Scientist: How does the starting antibody Fv sit on its target, an HPt domain-containing protein from a gammaproteobacterium?

Target: MSNSKIPVTIDIDLEDLIPGFLTNRGKDLGTLRNALECSDFPVMQSIGHSLKGVGGGYGFDRMSEIGAAIENAARIKNVEQLKELIENYSDYLTRVEVRFE

Starting design: VH: QVQLKESGPGLVAPSQSLSITCTVSGFSLTIAAVHWVRQPPGKGLEWLGVISISGRTKYNSALMSRVSISKDNSKSQVFLKMKSLQTDDTAMYYCARDSPGEDDGPPGMAYWGQGTSVTVSS VL: QAVVTQESALTTSPGETVTLTCRSSTGAVTVGKRANWVQEKPDHLFTGLIGGTSNRVPGVPARFSGSLIGDKAALTITGAQTEDEAIYFCALAINKDWVFGGGTKLTVL

The two are predicted to dock like this:
């Protein structure tokens, strides 16, 4: 995994909400991994859809892109792509560095 | 119960400065950002700026040379200061707090004060 | 300078569905513009309804919903009631500013 950080600039009026938001995104990762192991494609599709929307709304554009890809891969039941996308999401969460403007 | 209340001078002479205090209750300024918004008579709303939980500020680009926002967390007070007032600065002035939504998405300006009237006149 | 445009006035009837729209001069309204909807009732009573495009403020009636429709943000009132007669403002986060629309006067007859 790369050690480089992924800077994300977020509006300062959202500052109080970001820690909780990111904690919940970590819980989503756990749910995605469990759903992958259980072949629960509807759950992965739902989480992908949610990451696309809430990620974009807060300004986490790469999270939104990963969410959209997870949603699509779950819809077509592409297990190999889901495996890779969930690891990409894990790597993203590890590397994201929030800055406020 | 979340409440915000603005208190200001009422009448200000042209070219003078304005100070308005927003006193909050039912929440801590360490957990929520506070916005300032004004409404000129018979017109719509204009956003003035915001102060974050850490005390960082962002201002309306058109007004940023004249606007300053600060706060005192221990007094539950947010302060708006504007300089070089003119007659078109006459408005109702509001403070407003974000609220978390029903979903995990971004919040809205949910809780508003009653507003304070400021008239800029000779 | 960004301009946010709303219908100046709309008329509906109790029980009808009405949709208010919010357009940006800078392009399509995306989730990143975090559309807000705020209601103004008489005596300068402002109440937030929707934030982040679709997130209803707790306690706001379920008949109010926010969405994106085409290139615009939208507030839909499903089953309008007489007490919904008010002025509705949208606000968009554009660049470094929150920009309010001119407001829509909703009349419920």
């Amino acid at each position: 995994m790369s050690n480089s950080k992924i800077p994300v600039t977020i509006d300062i009026d959202l500052e109080d909400l970001i820690p909780g938001f990111l904690t919940n995104r970590g819980k989503d990762l756990g749910t995605l991994r469990n759903a992958l192991e259980c072949s629960d494609f509807p759950v992965m599709q739902s989480i992908g859809h949610s990451l696309k929307g809430v990620g974009g709304g807060y300004g986490f554009d790469r999270m939104s892109e990963i969410g959209a890809a997870i949603e699509n891969a779950a819809r077509i039941k592409n297990v190999e792509q889901l495996k890779e996308l969930i690891e990409n999401y894990s790597d993203y969460l590890t590397r994201v560095e929030v800055r406020f403007e | 119960q979340v409440q915000l209340k603005e208190s200001g001078p009422g009448l200000v002479a042209p070219s003078q400065s304005l100070s308005i205090t927003c006193t909050v209750s039912g929440f801590s300024l360490t957990i929520a950002a506070v916005h300032w918004v004004r409404q000129p008579p018979g017109k719509g709303l204009e956003w003035l700026g915001v102060i974050s939980i850490s005390g960082r500020t962002k201002y309306n680009s058109a007004l940023m040379s004249r606007v300053s926002i600060s706060k005192d967390n221990s007094k539950s007070q947010v302060f708006l200061k504007m300089k070089s007032l003119q007659t078109d600065d006459t408005a109702m002035y509001y403070c407003a707090r974000d609220s978390p939504g029903e979903d995990d998405g971004p919040p809205g300006m949910a809780y508003w004060g009653q507003g304070t009237s400021v008239t800029v006149s000779s | 300078q960004a301009v946010v445009t709303q219908e100046s006035a709309l008329t509906t009837s109790p029980g009808e569905t009405v949709t208010l729209t919010c357009r940006s001069s800078t392009g399509a309204v995306t989730v990143g513009k975090r559309a807000n909807w705020v209601q103004e009732k008489p005596d300068h009573l402002f109440t937030g309804l929707i934030g982040g495009t679709s997130n209803r403020v707790p306690g706001v009636p379920a008949r109010f919903s926010g969405s994106l429709i085409g290139d615009k943000a939208a507030l839909t009132i499903t089953g309008a009631q007489t007490e919904d007669e008010a002025i509705y403002f949208c606000a968009l986060a554009i660049n470094k500013d929150w920009v309010f629309g001119g407001g829509t006067k909703l009349t419920v007859l």

Colleague: Its heavy chain (HC) and light chain (LC) surround the target's acidic stretch from Asp11 to Asp16, and also reach the helices bearing Arg25 and Tyr58. Numbering is sequential along each chain, and residues without HC or LC are the target's. All structures and binding outcomes here are predictions from modeled complexes, not measurements.

Scientist: HC Asp98 sits near the like-charged Asp13. Does HC D98N leave predicted affinity intact?

Colleague: Predicted affinity actually increases. Asparagine hydrogen-bonds to Asp13's side chain and backbone, probably replacing repulsion with attraction. This mutant becomes the template, the best design so far and the base for further mutations.

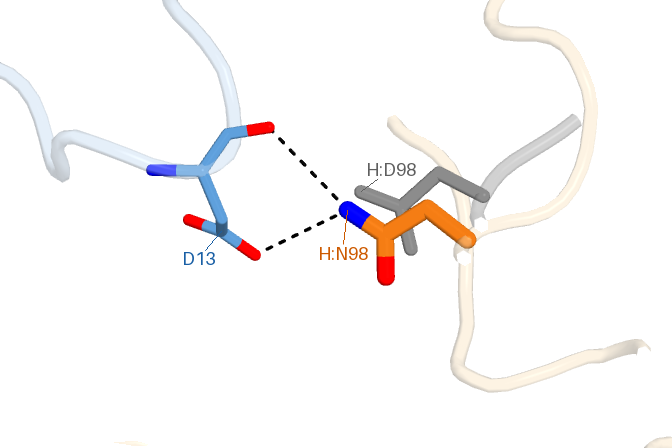
HC D98N beside Asp13, with old side chains gray, new ones orange and target residues blue. Throughout, dashed lines are the polar contacts of just the one model drawn; the description keeps to bonds found in a majority of the models.

Scientist: HC Gly105's backbone hydrogen-bonds to Tyr58, and HC Pro106 rests against Gly57 and Tyr58. Is modeled binding preserved with HC G105I and P106G?

Colleague: No, predicted binding is reduced. Both replacements only graze the target, and that hydrogen bond disappears. Exchanging glycine and proline may reshape the loop.

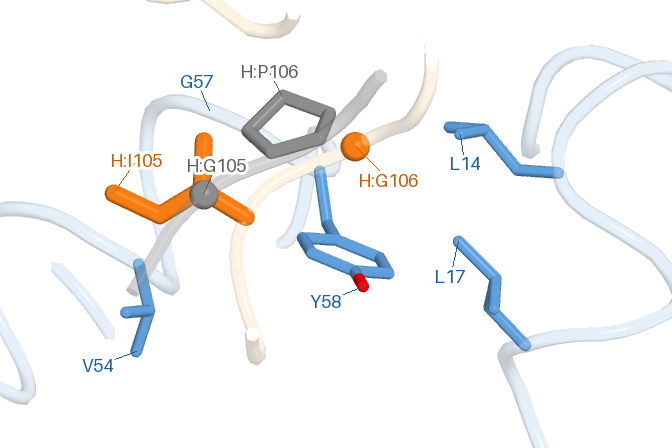
HC G105I and P106G with Leu14, Leu17, Val54, Gly57 and Tyr58.

Scientist: HC Val50 touches Ile12, while HC Arg56 touches Ile12 and Phe100 and pairs with Glu15. Would HC V50W and R56N, plus G105N and P106T in the loop by Tyr58, be expected to raise or lower binding?

Colleague: Lower it sharply, by prediction. No reliable pose emerges, so contacts can't explain it, though tryptophan could crowd Ile12.

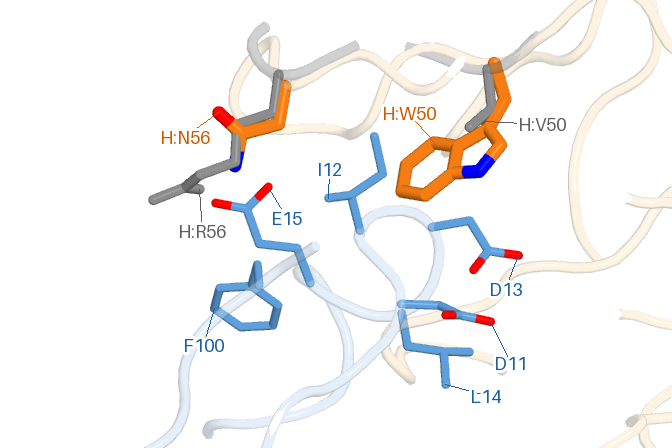
HC V50W and R56N laid onto the earlier pose, near Ile12, Glu15 and Phe100.

Scientist: Does computed affinity survive HC R56H with G101F? HC Gly101 has no steady contact.

Colleague: No, predicted affinity drops. Phenylalanine reaches Leu17, and histidine still touches Ile12 and hydrogen-bonds to Glu15. Losing arginine's salt bridge and reach to Phe100 may outweigh the gain.

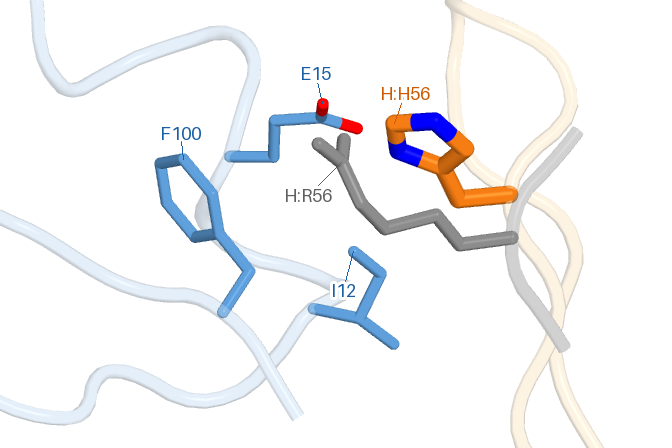
HC R56H with Ile12, Glu15 and Phe100.

Scientist: HC Thr57 brushes Ile12, and HC Lys58 pairs with Asp11 and touches Ile12 and Glu101. Is modeled binding preserved with HC T57Y and K58I?

Colleague: No, it's predicted to weaken. Tyrosine adds little, isoleucine keeps only Ile12, and HC Arg56 loses Phe100. Removing a positive charge between acidic residues plausibly hurts.

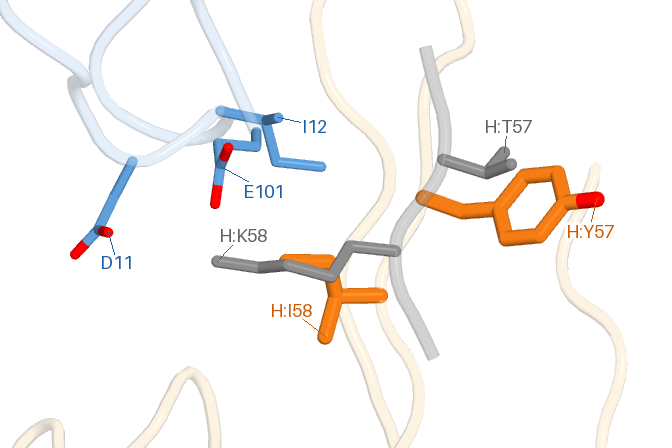
HC T57Y and K58I with Asp11, Ile12 and Glu101.

Scientist: HC Ala33 lies against Asp13. Would HC A33I be expected to raise or lower binding?

Colleague: Lower it greatly, the prediction says. Isoleucine meets Leu17 instead, and despite new hydrogen bonds to Asp16, neighboring binder residues lose Ile12 and Asp13. The extra bulk apparently displaces the target.

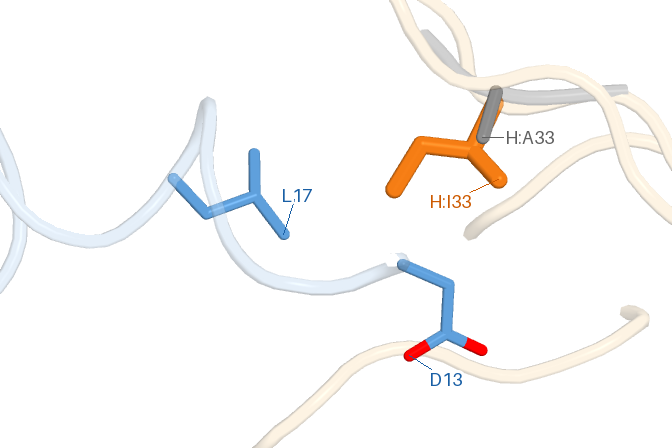
HC A33I with Asp13 and Leu17, the old binder laid onto the new pose.

Scientist: LC Arg34 forms salt bridges with Asp11 and Asp13 and packs against Asp11 and Leu14. Does LC R34K leave computed affinity intact?

Colleague: No, predicted affinity drops steeply. Lysine keeps both salt bridges but loses the packing, suggesting that arginine's broad, flat end matters beyond its charge.

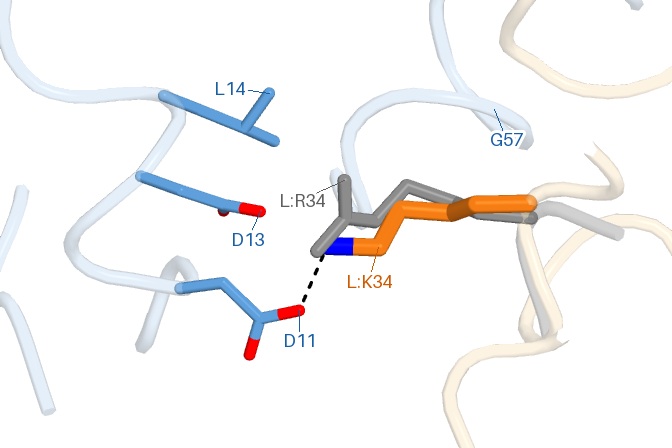
LC R34K with Asp11, Asp13, Leu14 and Gly57.

Scientist: Is modeled binding preserved when HC V50R replaces the valine against Ile12?

Colleague: No, it's far weaker in the prediction. Arginine pairs with Asp13, but HC Ala33 and His35 lose that residue, and HC Ser52 loses Ile12. The long side chain probably disrupts a snug fit.

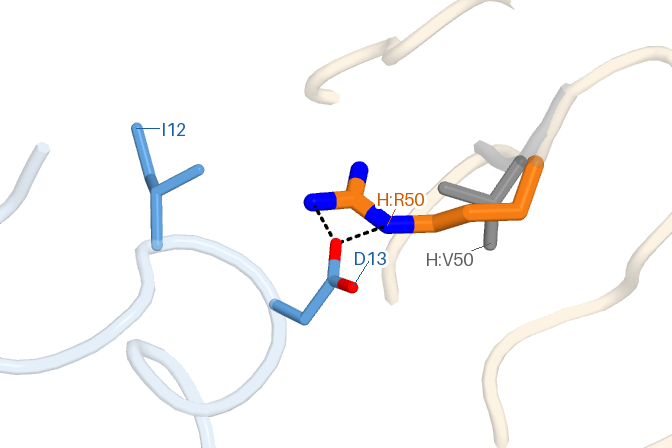
HC V50R with Ile12 and Asp13, the old binder laid onto the new pose.

Scientist: HC Ile53 touches Glu15 and Asp16, HC Ser54 hydrogen-bonds to Glu15, HC Asp103 has no steady partner, and LC Trp98 grazes Asp13. Which way would HC I53H, S54A and D103Y with LC W98R move predicted binding?

Colleague: Up, most likely, making this the template. Histidine keeps isoleucine's contacts, while alanine gives up the hydrogen bond. Tyrosine meets Leu17 and Gly20, with a backbone hydrogen bond to Arg25, and arginine pairs with Asp11 and Asp13. Added packing and complementary charge could both help, but their contributions can't be separated.

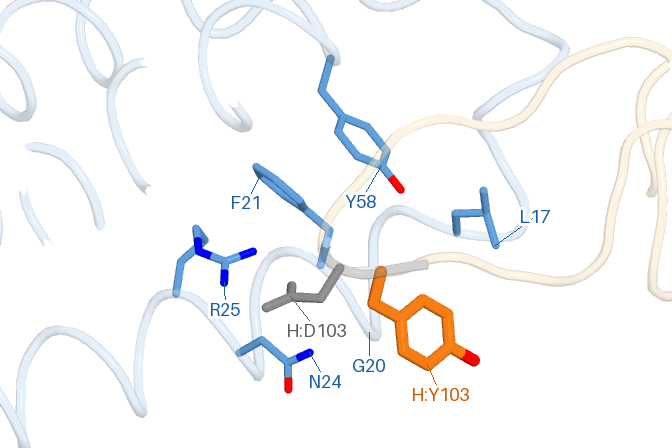
HC D103Y with Leu17, Gly20, Asn24 and Arg25.

Scientist: Does computed affinity hold if HC H53I, N98D and Y103D with LC R98W reverse three of those mutations and replace the asparagine bonded to Asp13?

Colleague: No, predicted affinity falls sharply. HC Asp103 finds no steady partner, LC Trp98 offers Asp13 a hydrogen bond in place of salt bridges, and HC Asp98 faces its like charge again. Poorer charge matching is a likely cause.

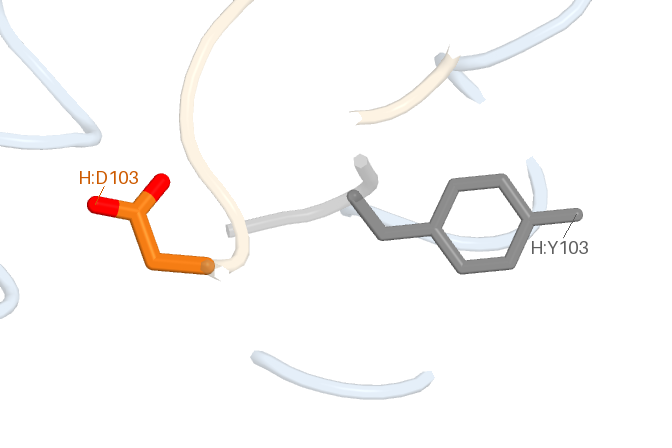
HC Y103D, the old binder laid onto the new pose, with no target residue near enough to draw.

Scientist: HC His35 touches Asp13, HC Gly101 brushes Leu17, HC Glu102's backbone bonds to Tyr58, and LC Arg34 holds Asp11, Asp13, Leu14 and Gly57. Is modeled binding preserved with HC H35Y, G101T and E102Y plus LC R34K?

Colleague: No, predicted binding is much reduced. HC Tyr35 hydrogen-bonds to Asp13, but HC Thr101 adds little, HC Tyr102 makes no lasting contact, and LC Lys34 keeps only Asp11. The lysine is suspect, having fared badly alone.

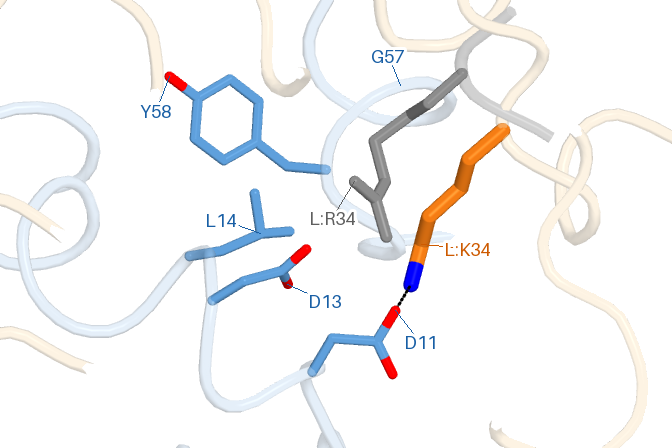
LC R34K with Asp11, Asp13, Leu14, Gly57 and Tyr58.

Scientist: HC Ala32 grazes Asp16, and LC Val31 rests on Gly56 and Gly57. Would HC A32L with LC V31Y be expected to raise or lower binding?

Colleague: Lower it substantially, by prediction. Leucine only skims Asp16 and Leu17, tyrosine shifts to Gly53 and Gly56, and HC Val50 loses Ile12. Glycines allow a close approach, which larger side chains may spoil.

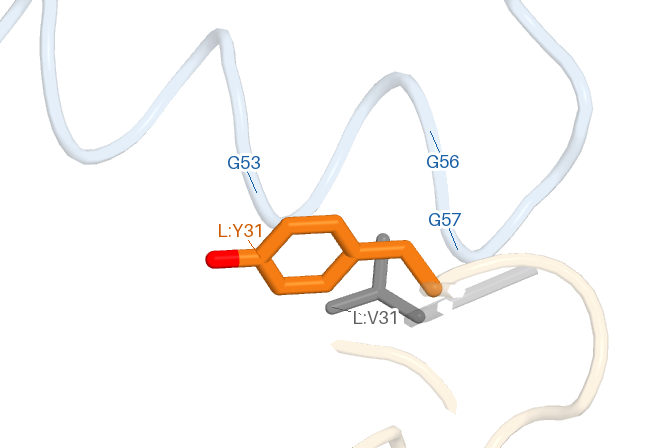
LC V31Y with Gly53, Gly56 and Gly57.

Scientist: HC Arg56 and Lys58 flank Ile12, pairing with Glu15 and Asp11 respectively. Do HC R56L and K58H leave computed affinity intact?

Colleague: No, predicted affinity plunges. Both still touch Ile12, but the salt bridges vanish, as do HC Asn98's bonds to Asp13. This acidic surface seems to need positive partners.

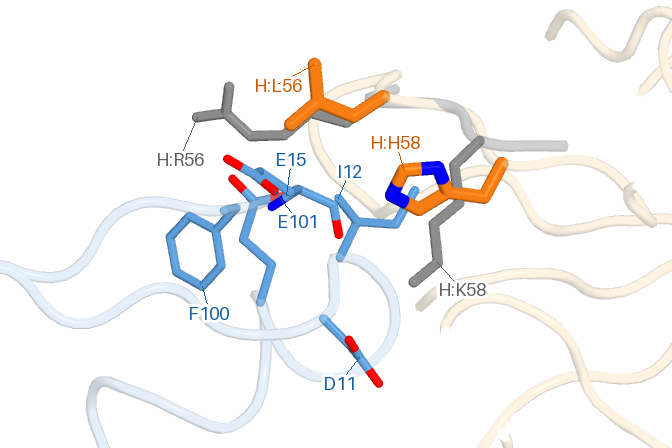
HC R56L and K58H with Asp11, Ile12, Glu15, Phe100 and Glu101.

Scientist: Is modeled binding preserved with HC K58R and P106I? The lysine pairs with Asp11, and the proline lies against Gly57 and Tyr58.

Colleague: Preserved and improved, in the prediction, so this becomes the template. Arginine keeps Ile12 and trades the salt bridge for a hydrogen bond to Glu101's backbone. Isoleucine just brushes Leu17, and HC Asn98 switches to Asp16. The contacts don't clearly explain the gain.

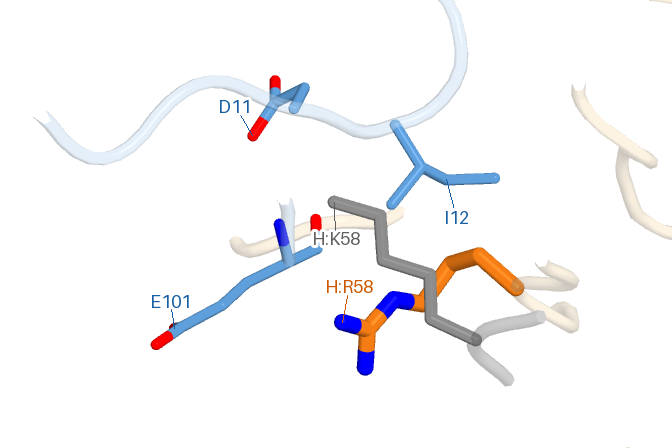
HC K58R with Asp11, Ile12 and Glu101.

Scientist: HC Ala33 now skims Asp13 and Asp16, and HC Pro107 nestles against Leu14 and Leu17. Would HC A33M with P107Y be expected to raise or lower binding?

Colleague: Lower it drastically, by prediction. The complex has no trustworthy pose. Crowding is plausible, as with isoleucine at HC 33, but either mutation could be responsible.

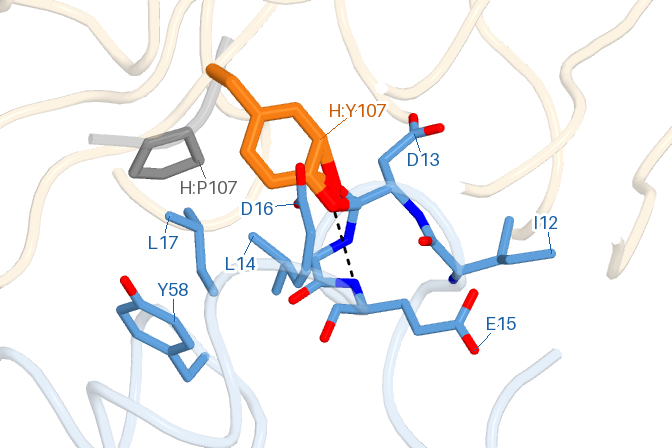
HC P107Y with Leu14, Leu17 and Tyr58.

Scientist: HC Tyr103 now hydrogen-bonds to Asn24 and Asp28, and LC Arg98 pairs with Asp11 and Asp13. Does HC Y103D with LC R98W leave computed affinity intact?

Colleague: Yes, predicted affinity is about the same, and the template stays. Aspartate bonds to Asn24, while tryptophan packs against and hydrogen-bonds to Asp13, perhaps compensating. The earlier, costly reversal also changed HC 53 and 98, which hints that those matter more, although the template differed.

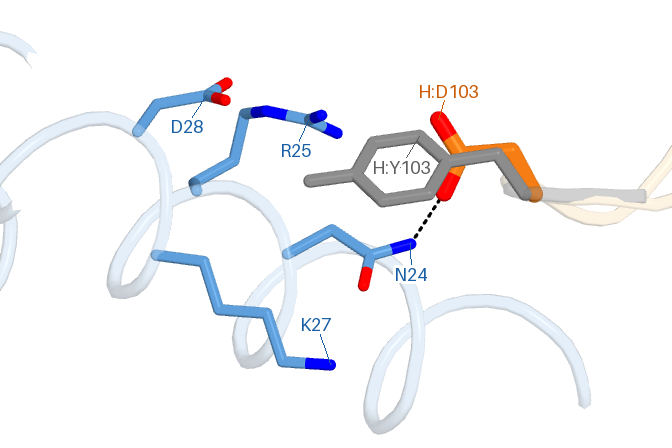
HC Y103D with Asn24, Arg25, Lys27 and Asp28.

Scientist: Which design comes out best overall?

Colleague: The one carrying HC I53H, S54A, K58R, D98N, D103Y and P106I with LC W98R. It is predicted to bind far better than the start, with a confidently modeled interface.

Final design: VH: QVQLKESGPGLVAPSQSLSITCTVSGFSLTIAAVHWVRQPPGKGLEWLGVISHAGRTRYNSALMSRVSISKDNSKSQVFLKMKSLQTDDTAMYYCARNSPGEYDGIPGMAYWGQGTSVTVSS VL: QAVVTQESALTTSPGETVTLTCRSSTGAVTVGKRANWVQEKPDHLFTGLIGGTSNRVPGVPARFSGSLIGDKAALTITGAQTEDEAIYFCALAINKDRVFGGGTKLTVL

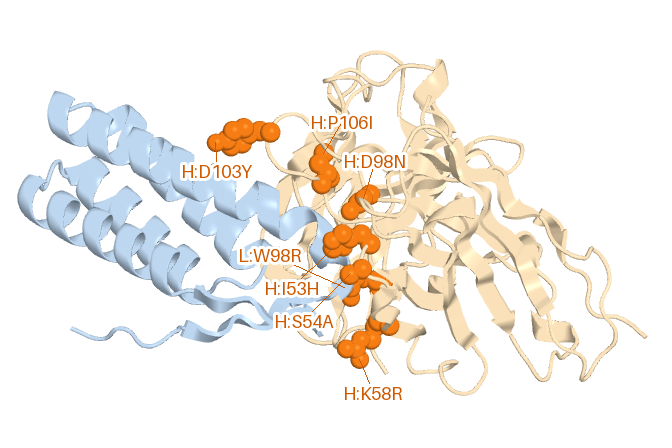
The whole final complex, with the target pale blue, the binder pale orange and side chains that differ from the start as orange spheres.

Scientist: So what does this target want from a binder?

Colleague: The predictions favor positive or neutral polar partners around its acidic stretch: arginine at LC 34 for Asp11, Asp13 and Leu14, arginine at HC 56 for Glu15, and asparagine rather than aspartate at HC 98. A long, positive side chain seems to suit HC 58, although that evidence comes from combined mutations.

They also favor compact residues where the fit is close, especially alanine at HC 33 and valine at HC 50, and less certainly LC Val31 against the glycines and HC Pro107 against the leucines. HC 103 and LC 98 appear more tolerant. Avoid negative charge beside Asp13, lysine at LC 34, and bulk that buys a new contact by disturbing the fit around Ile12 and Asp13.